The target is a winged helix-turn-helix domain-containing protein from Bacteroidales.

Target sequence: MDNNQISINADIVLQLMNNTPSGLTYNELKERCHLSDKDLSMAIGWLVRENKIMYLSDLDNDRLYLNVYFYF

Starting binder sequence: SEEEEVERILQLLENARISLEEVLKNAPNMDKEELLAKYKIMRHLVAKRLREIEKYSSPLAKKIAKEFKELYKAVDNQVKIVEEEIKNQ

Modelled complex:
């Protein structure tokens, strides 16, 4: 696995998030994206580092949200 | 510099206020789960900026922190309202 594959996987995840404004849990993402746990976790980490998605820690199930609606 | 960072965070406060006003304006026409997600994201981002500004102690930084605390309370109230609406619907 290289930086190109991580970026490709991140784009897959981001596209799913763009289509689901209410957010997705890790398990929902895994079911839809057909990535291994390792590949999915790395893609999520990439997107979190780029500030494109976020976890909200006060939610059960570690739901992920698209972070493109607000400029603050 | 501290002054530059405080000014950047002040701009983020103004952006946060504008964003809340826009979400409040659109809220009656939004899916409730989507609305809840937006308020939770806003609450998270406001808390993040509050932690960033709390590193500074200048009079302006303290004013900004107070305003972020008030904004947090306003957004948190909206989260609770929408959560209750979802629970009762």
């Amino acid at each position: 696995m290289d930086n190109n594959q991580i970026s490709i996987n991140a784009d897959i995840v981001l596209q799913l998030m763009n289509n689901t404004p209410s957010g997705l849990t890790y398990n929902e993402l895994k079911e839809r994206c057909h990535l291994s746990d390792k590949d999915l976790s790395m893609a999520i980490g990439w997107l979190v580092r780029e500030n494109k998605i976020m976890y909200l820690s006060d939610l059960d199930n570690d739901r992920l949200y698209l972070n493109v609606y607000f400029y603050f | 510099s501290e002054e530059e960072e405080v000014e950047r965070i002040l701009q983020l406060l103004e952006n946060a206020r504008i964003s809340l006003e826009e979400v409040l304006k659109n809220a009656p026409n939004m899916d409730k789960e989507e609305l809840l997600a937006k308020y939770k994201i806003m609450r998270h981002l406001v808390a993040k900026r509050l932690r960033e500004i709390e590193k500074y102690s200048s009079p302006l930084a303290k004013k900004i922190a107070k305003e972020f605390k008030e904004l947090y309370k306003a957004v948190d109230n909206q989260v609770k309202i929408v959560e209750e609406e979802i629970k009762n619907q």

All structures and effects on binding described here were computed, and none was tested by experiment.

The first variant, N15I+A16E+K38Y, was expected to be a much weaker binder than the starting design. Binder N15 had hydrogen-bonded to the backbone of target Y71, A16 had touched target F72, and K38 had rested against target Y69 and F70. Isoleucine cannot make that side-chain bond, and glutamate may have been unwelcome beside an aromatic ring, but the model found no reliable placement in which to check either idea.

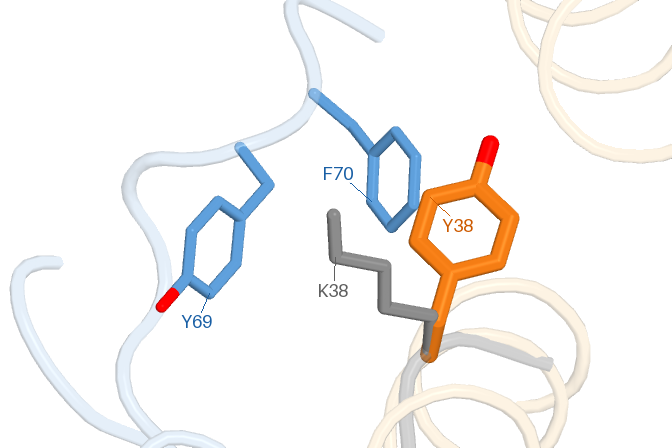
Binder K38Y is overlaid on the starting pose near target Y69 and F70, with the old side chain gray, the new one orange and target residues blue. Only one of the repeated predictions is pictured each time, with dashes for its possible hydrogen bonds; the text counts only contacts that most of the models share.

With M30I+K38Q, computed binding went up. In a binder loop, I30 reached target Y69, where methionine had made no lasting contact. On the second helix, Q38 kept lysine's packing against target Y69 and F70, added V68, and hydrogen-bonded to the backbone of L66, V68 and Y69. An amide can both donate and accept hydrogen bonds, which probably suited this exposed loop backbone, although neither mutation was tried alone. Binder K40 also gained a salt bridge to target D58, while N15 lost its bond to target Y71. This variant became the parent, the design on which further mutations were made.

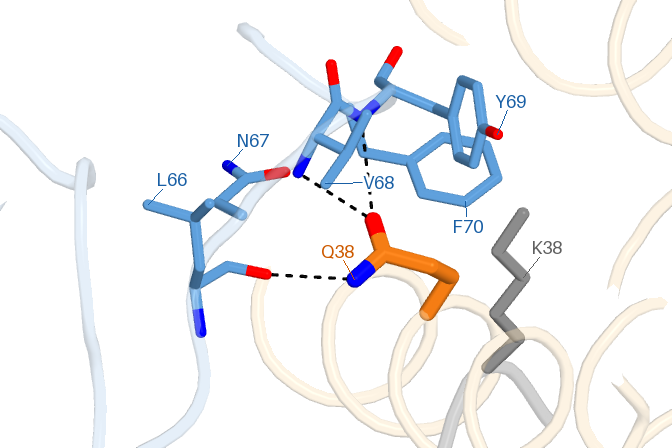
Binder K38Q is shown with target L66, N67, V68, Y69 and F70.

A16K+Y39W was predicted to impair binding severely and gave no dependable complex. Binder A16 had sat against target F72, while Y39 had only grazed target F70. Both replacements were larger and may have crowded these rings.

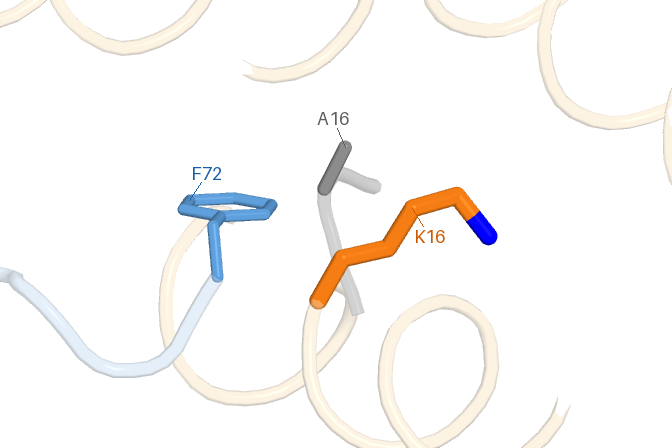
Binder A16K is shown beside target F72.

By the model, L12F+I41Q+L45V was far less likely to bind. Binder L12 had contacted target F72, I41 had lain against target M54, L56 and N67, and L45 had met target F70 and F72. The variant's placement was uncertain, but a polar amide at 41 and a shorter side chain at 45 could both have eroded this largely hydrophobic packing.

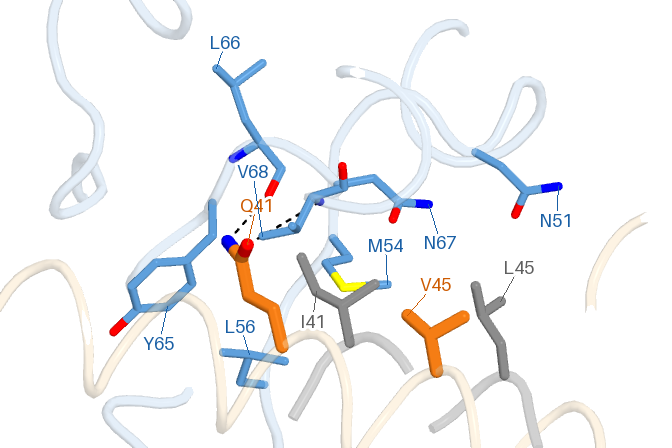
Binder I41Q and L45V are shown with target residues including M54, L56 and N67.

Computed binding also fell steeply for I30F+Q38Y+I41L, which could not be docked with confidence. Tyrosine removed the binder's Q38 amide, which had bonded to the target backbone, and put a bulky ring next to target Y69 and F70. The altered shapes at binder positions 30 and 41 may have contributed too.

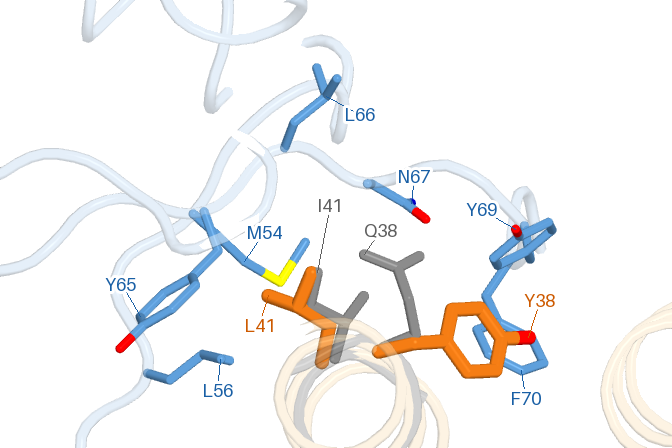
Binder Q38Y and I41L are overlaid on the parent's pose near target M54, L56, Y69 and F70.

I41L+L45K was expected to reduce affinity greatly, despite new hydrogen bonds. Binder K45 bonded to target N67 and the backbone of Y69 and F72, but lacked leucine's contact with F70. Binder L41 gave up target L56 and picked up V68 and Y69. Elsewhere, binder N15 regained its bond to target Y71, but V23 left target F70, I30 left target Y69, and Q38 lost its bond to target L66. The added polar contacts apparently did not repay the lost packing and the cost of drawing a charge out of water.

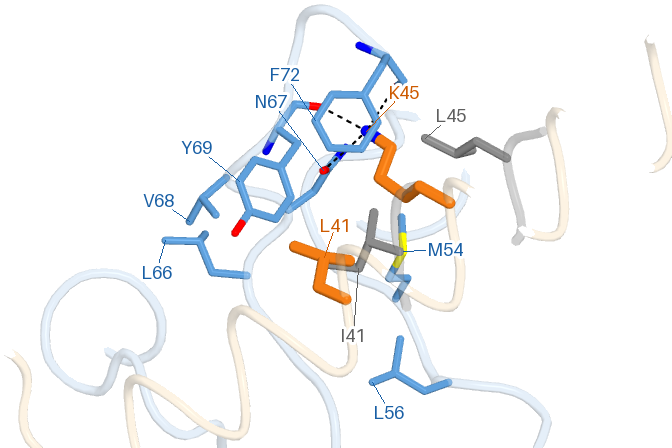
Binder I41L and L45K are shown with target residues including L56, N67, Y69 and F72.

The variant Y39R+I41V+L45I was predicted to be a weaker binder, and it sat differently on the target. Binder V41 moved from target M54, L56 and N67 to P21, Y65, L66 and V68. Binder I45 kept target F72 but exchanged F70 for L56 and L59, while R39 found no stable partner. Binder R8 gained a salt bridge to target D58, but V23, I30 and E34 lost contacts. Even conservative hydrophobic swaps may therefore have helped to shift the whole interface.

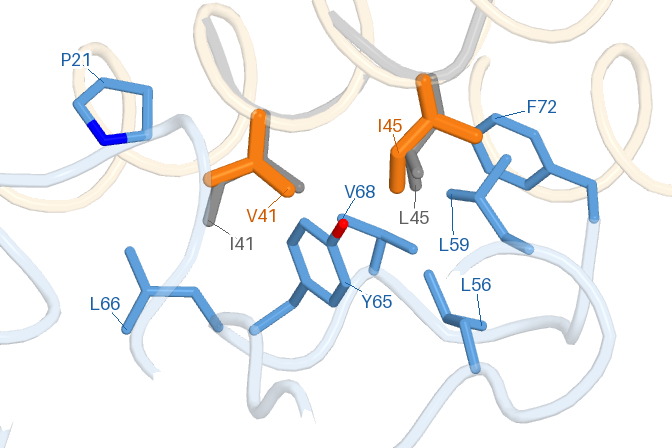
Binder I41V and L45I are shown near target P21, L56, Y65 and F72, with the parent overlaid on the new pose.

A37V+Q38W made binding much less likely in the model, and no convincing pose emerged. Binder A37 had touched target Y65, and valine is less comfortable than alanine in a helix. Tryptophan, for its part, was unlikely to reproduce the bonds from binder Q38 to the target backbone.

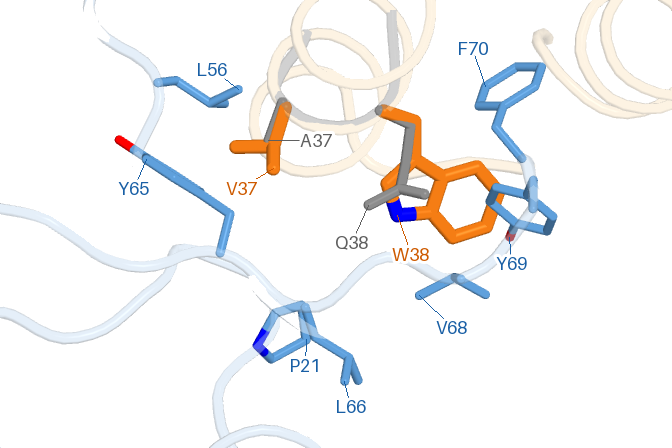
Binder Q38W and A37V are overlaid on the parent's pose near target Y65, L66, V68 and Y69.

For E34Y+A37R+K40H, computed binding rose sharply. Binder E34 had touched only target P21, whereas Y34 also covered V68 and Y69. Binder R37 kept alanine's contact with target Y65, extended to S22 and L59, and hydrogen-bonded to the backbone of P21. Binder H40 traded lysine's salt bridge with target D58 for a hydrogen bond, and packed against target L59 in place of L56. Broader coverage of the target's loops plausibly explained the gain, though no single mutation could be credited. All three were carried forward in the new parent.

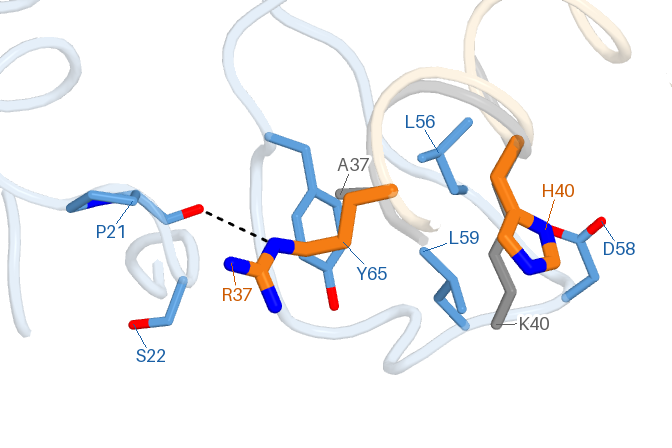
Binder A37R and K40H are shown with target P21, S22, L56, D58, L59 and Y65.

A16L+M42F was expected to be a far weaker binder and lacked a trustworthy pose. Binder A16 and M42 had both contacted target F72, with M42 also touching F70. The mutations kept these sites hydrophobic, so extra bulk and the loss of methionine's flexibility were the likelier problems.

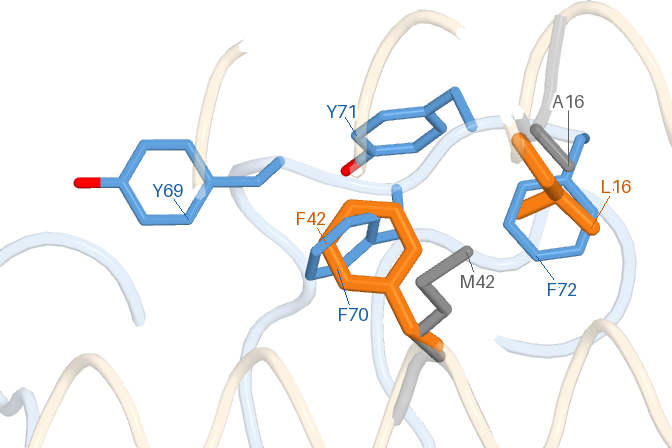
Binder M42F and A16L are overlaid on the parent's pose near target Y69, F70, Y71 and F72.

A large drop in predicted affinity followed V23A+L45D, leaving the binder's position unresolved. Binder V23 had packed against target Y69 and F70, and L45 against target M54, F70 and F72. Alanine offered less surface, and aspartate would have put a charge among nonpolar groups.

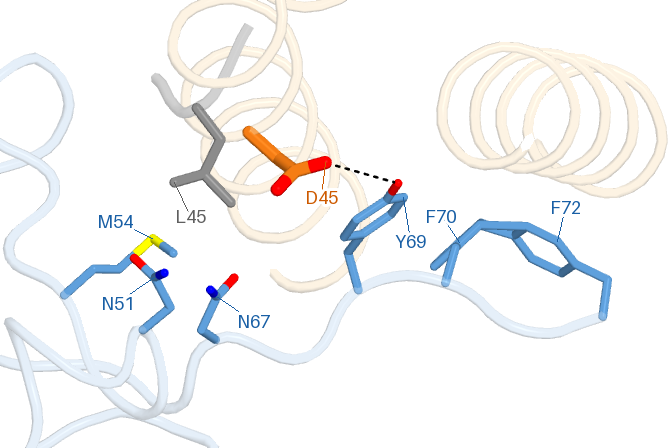
Binder L45D is shown with target residues including M54, F70 and F72.

R37K+Y39K was predicted to impair binding heavily, with no well-defined complex. Lysine kept the charge of binder R37 but lacked its flat guanidinium group, which may have mattered for bonding to target P21 and packing on Y65. The other mutation removed binder Y39's ring from target F70.

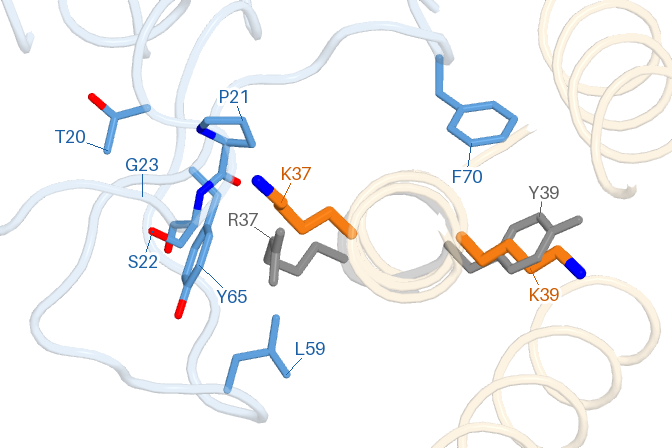
Binder R37K and Y39K are overlaid on the parent's pose near target P21, S22, Y65 and F70.

The model rated R37L+R43Y+K48P much less likely to bind and could not place it reliably. The mutations removed the side chains behind binder R37's bond to target P21 and R43's salt bridge to target D58. Binder K48 had hardly touched target N51, but proline there could have disrupted the helix.

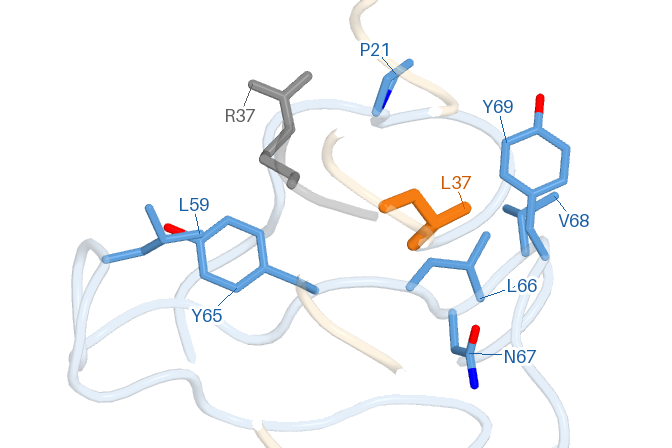
Binder R37L is overlaid on the parent's pose near target residues including P21, L59 and Y65.

Computed binding went far down with H44I+K48Y. Binder H44 had rested on target M54 and L56, which might seem good partners for isoleucine, and K48 had been peripheral. With no credible pose for the variant, the contacts did not explain the loss.

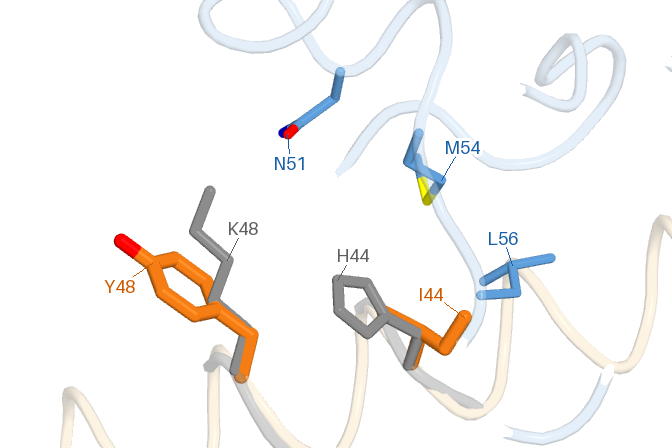
Binder H44I and K48Y are overlaid on the parent's pose near target N51, M54 and L56.

Y34V+I41V+V46A was expected to cut affinity substantially, and its docking was uncertain. Each mutation shortened a contacting binder side chain: Y34 against target P21, V68 and Y69, I41 against target M54, L56 and N67, and V46 against target F72. Together they probably left too little packing surface.

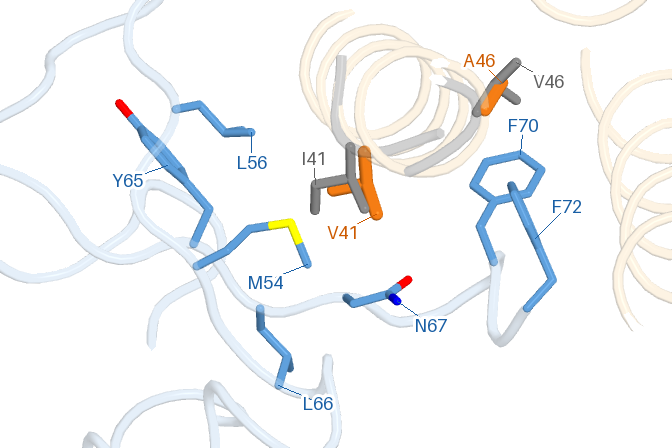
Binder I41V and V46A are overlaid on the parent's pose near target M54, L56, N67 and F72.

A16E+Q38L was likewise predicted to bind far more weakly, without a settled pose. Leucine resembled binder Q38 in size but could not form its side-chain hydrogen bonds, while E16 would again have brought a charge next to target F72.

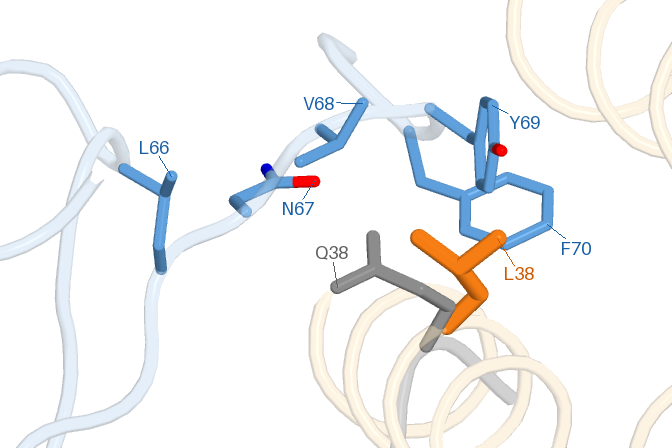
Binder Q38L is overlaid on the parent's pose near target L66, N67, V68, Y69 and F70.

With Q38M+L45V, modeled binding declined steeply and no clear arrangement was found. Methionine had the reach of binder Q38 but no amide for the target backbone. Valine at binder position 45 may have been too short to span target M54, F70 and F72.

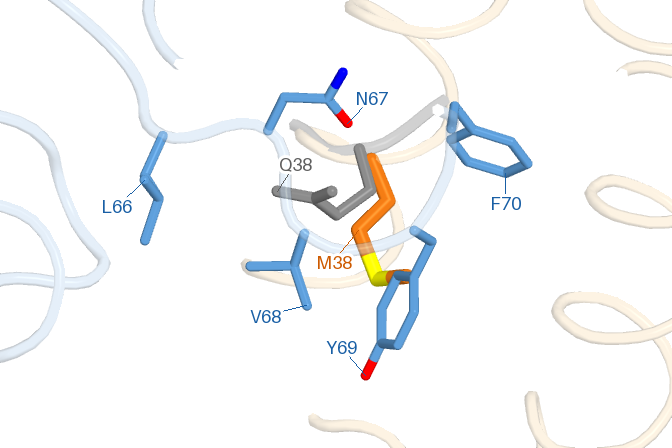
Binder Q38M is overlaid on the parent's pose near target L66, N67, V68, Y69 and F70.

I41S+M42L was much less likely to bind, by the model, which produced no reliable complex. Small, polar serine probably left a gap between binder position 41 and target M54 and L56. Branched leucine may also have fitted target F70 and F72 less well than binder M42 had.

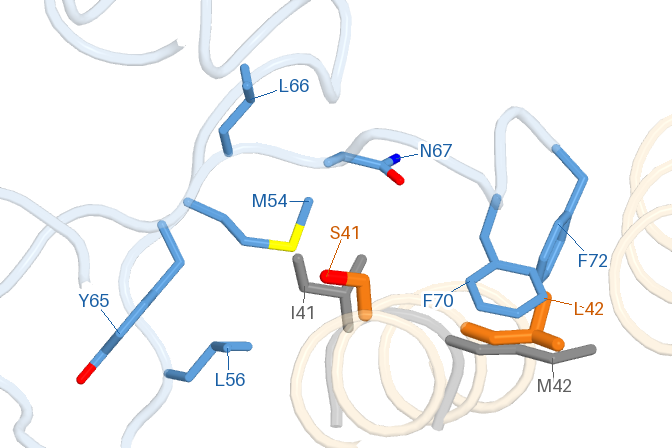
Binder I41S and M42L are overlaid on the parent's pose near target M54, L56, F70 and F72.

Q38M+I41L+H44V was expected to be a far weaker binder, again with an uncertain pose. It removed the binder's Q38 amide and reshaped both binder side chains that had lain on target M54 and L56. Making the interface more hydrophobic was evidently no substitute for the parent's particular fit.

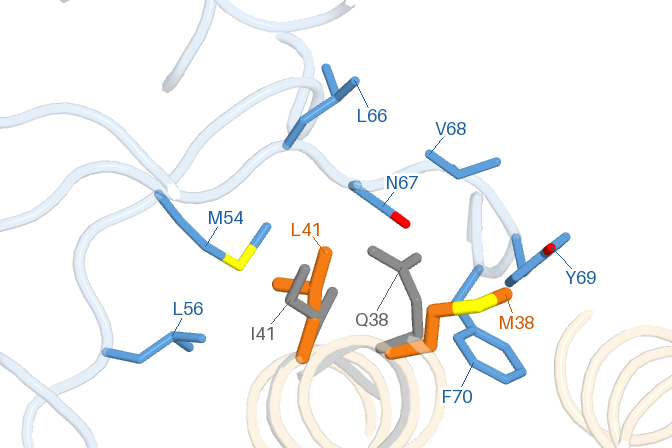
Binder Q38M and I41L are overlaid on the parent's pose near target residues including M54, L56, V68 and Y69.

The best design overall combined M30I+K38Q with E34Y+A37R+K40H. It was predicted to bind far better than the starting design, and its interface was modeled with confidence.

Final binder sequence: SEEEEVERILQLLENARISLEEVLKNAPNIDKEYLLRQYHIMRHLVAKRLREIEKYSSPLAKKIAKEFKELYKAVDNQVKIVEEEIKNQ

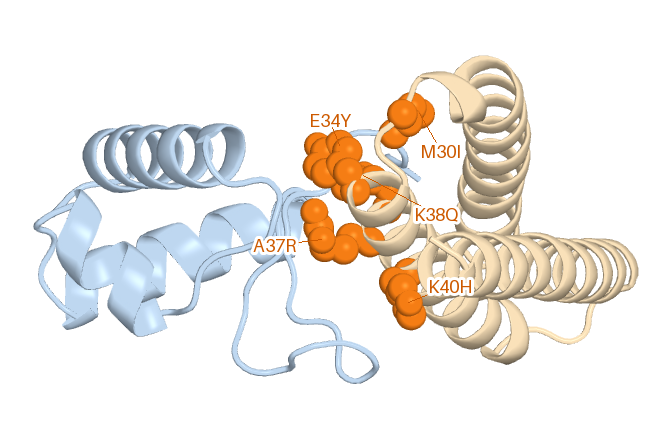
The whole final complex is shown with the target pale blue, the binder pale orange and the side chains that differ from the start as orange spheres.

The predictions favored a binder that laid its second helix across the target's loops, pairing close hydrophobic packing with well-placed polar groups. Target F70 and F72 were enclosed by the binder's small A16 and S19 and nonpolar L12, V23, M42, L45 and V46, with Y39 and R49 also contributing. Target M54 and L56 were covered by binder I41 and H44, and target Y69 by binder V23, I30 and the Y34 ring. The favored polar groups were an amide at binder position 38 for the backbone of target L66, V68 and Y69, arginine at 37 for the backbone of target P21, and H40 and R43 for target D58.

The predictions disfavored larger residues at binder position 16, aromatic or aliphatic replacements for Q38, and every substitution tried for I41 or L45, whether charged, polar or merely different in shape. Because all variants carried several mutations, these preferences were inferred from combinations and remained uncertain for any single position.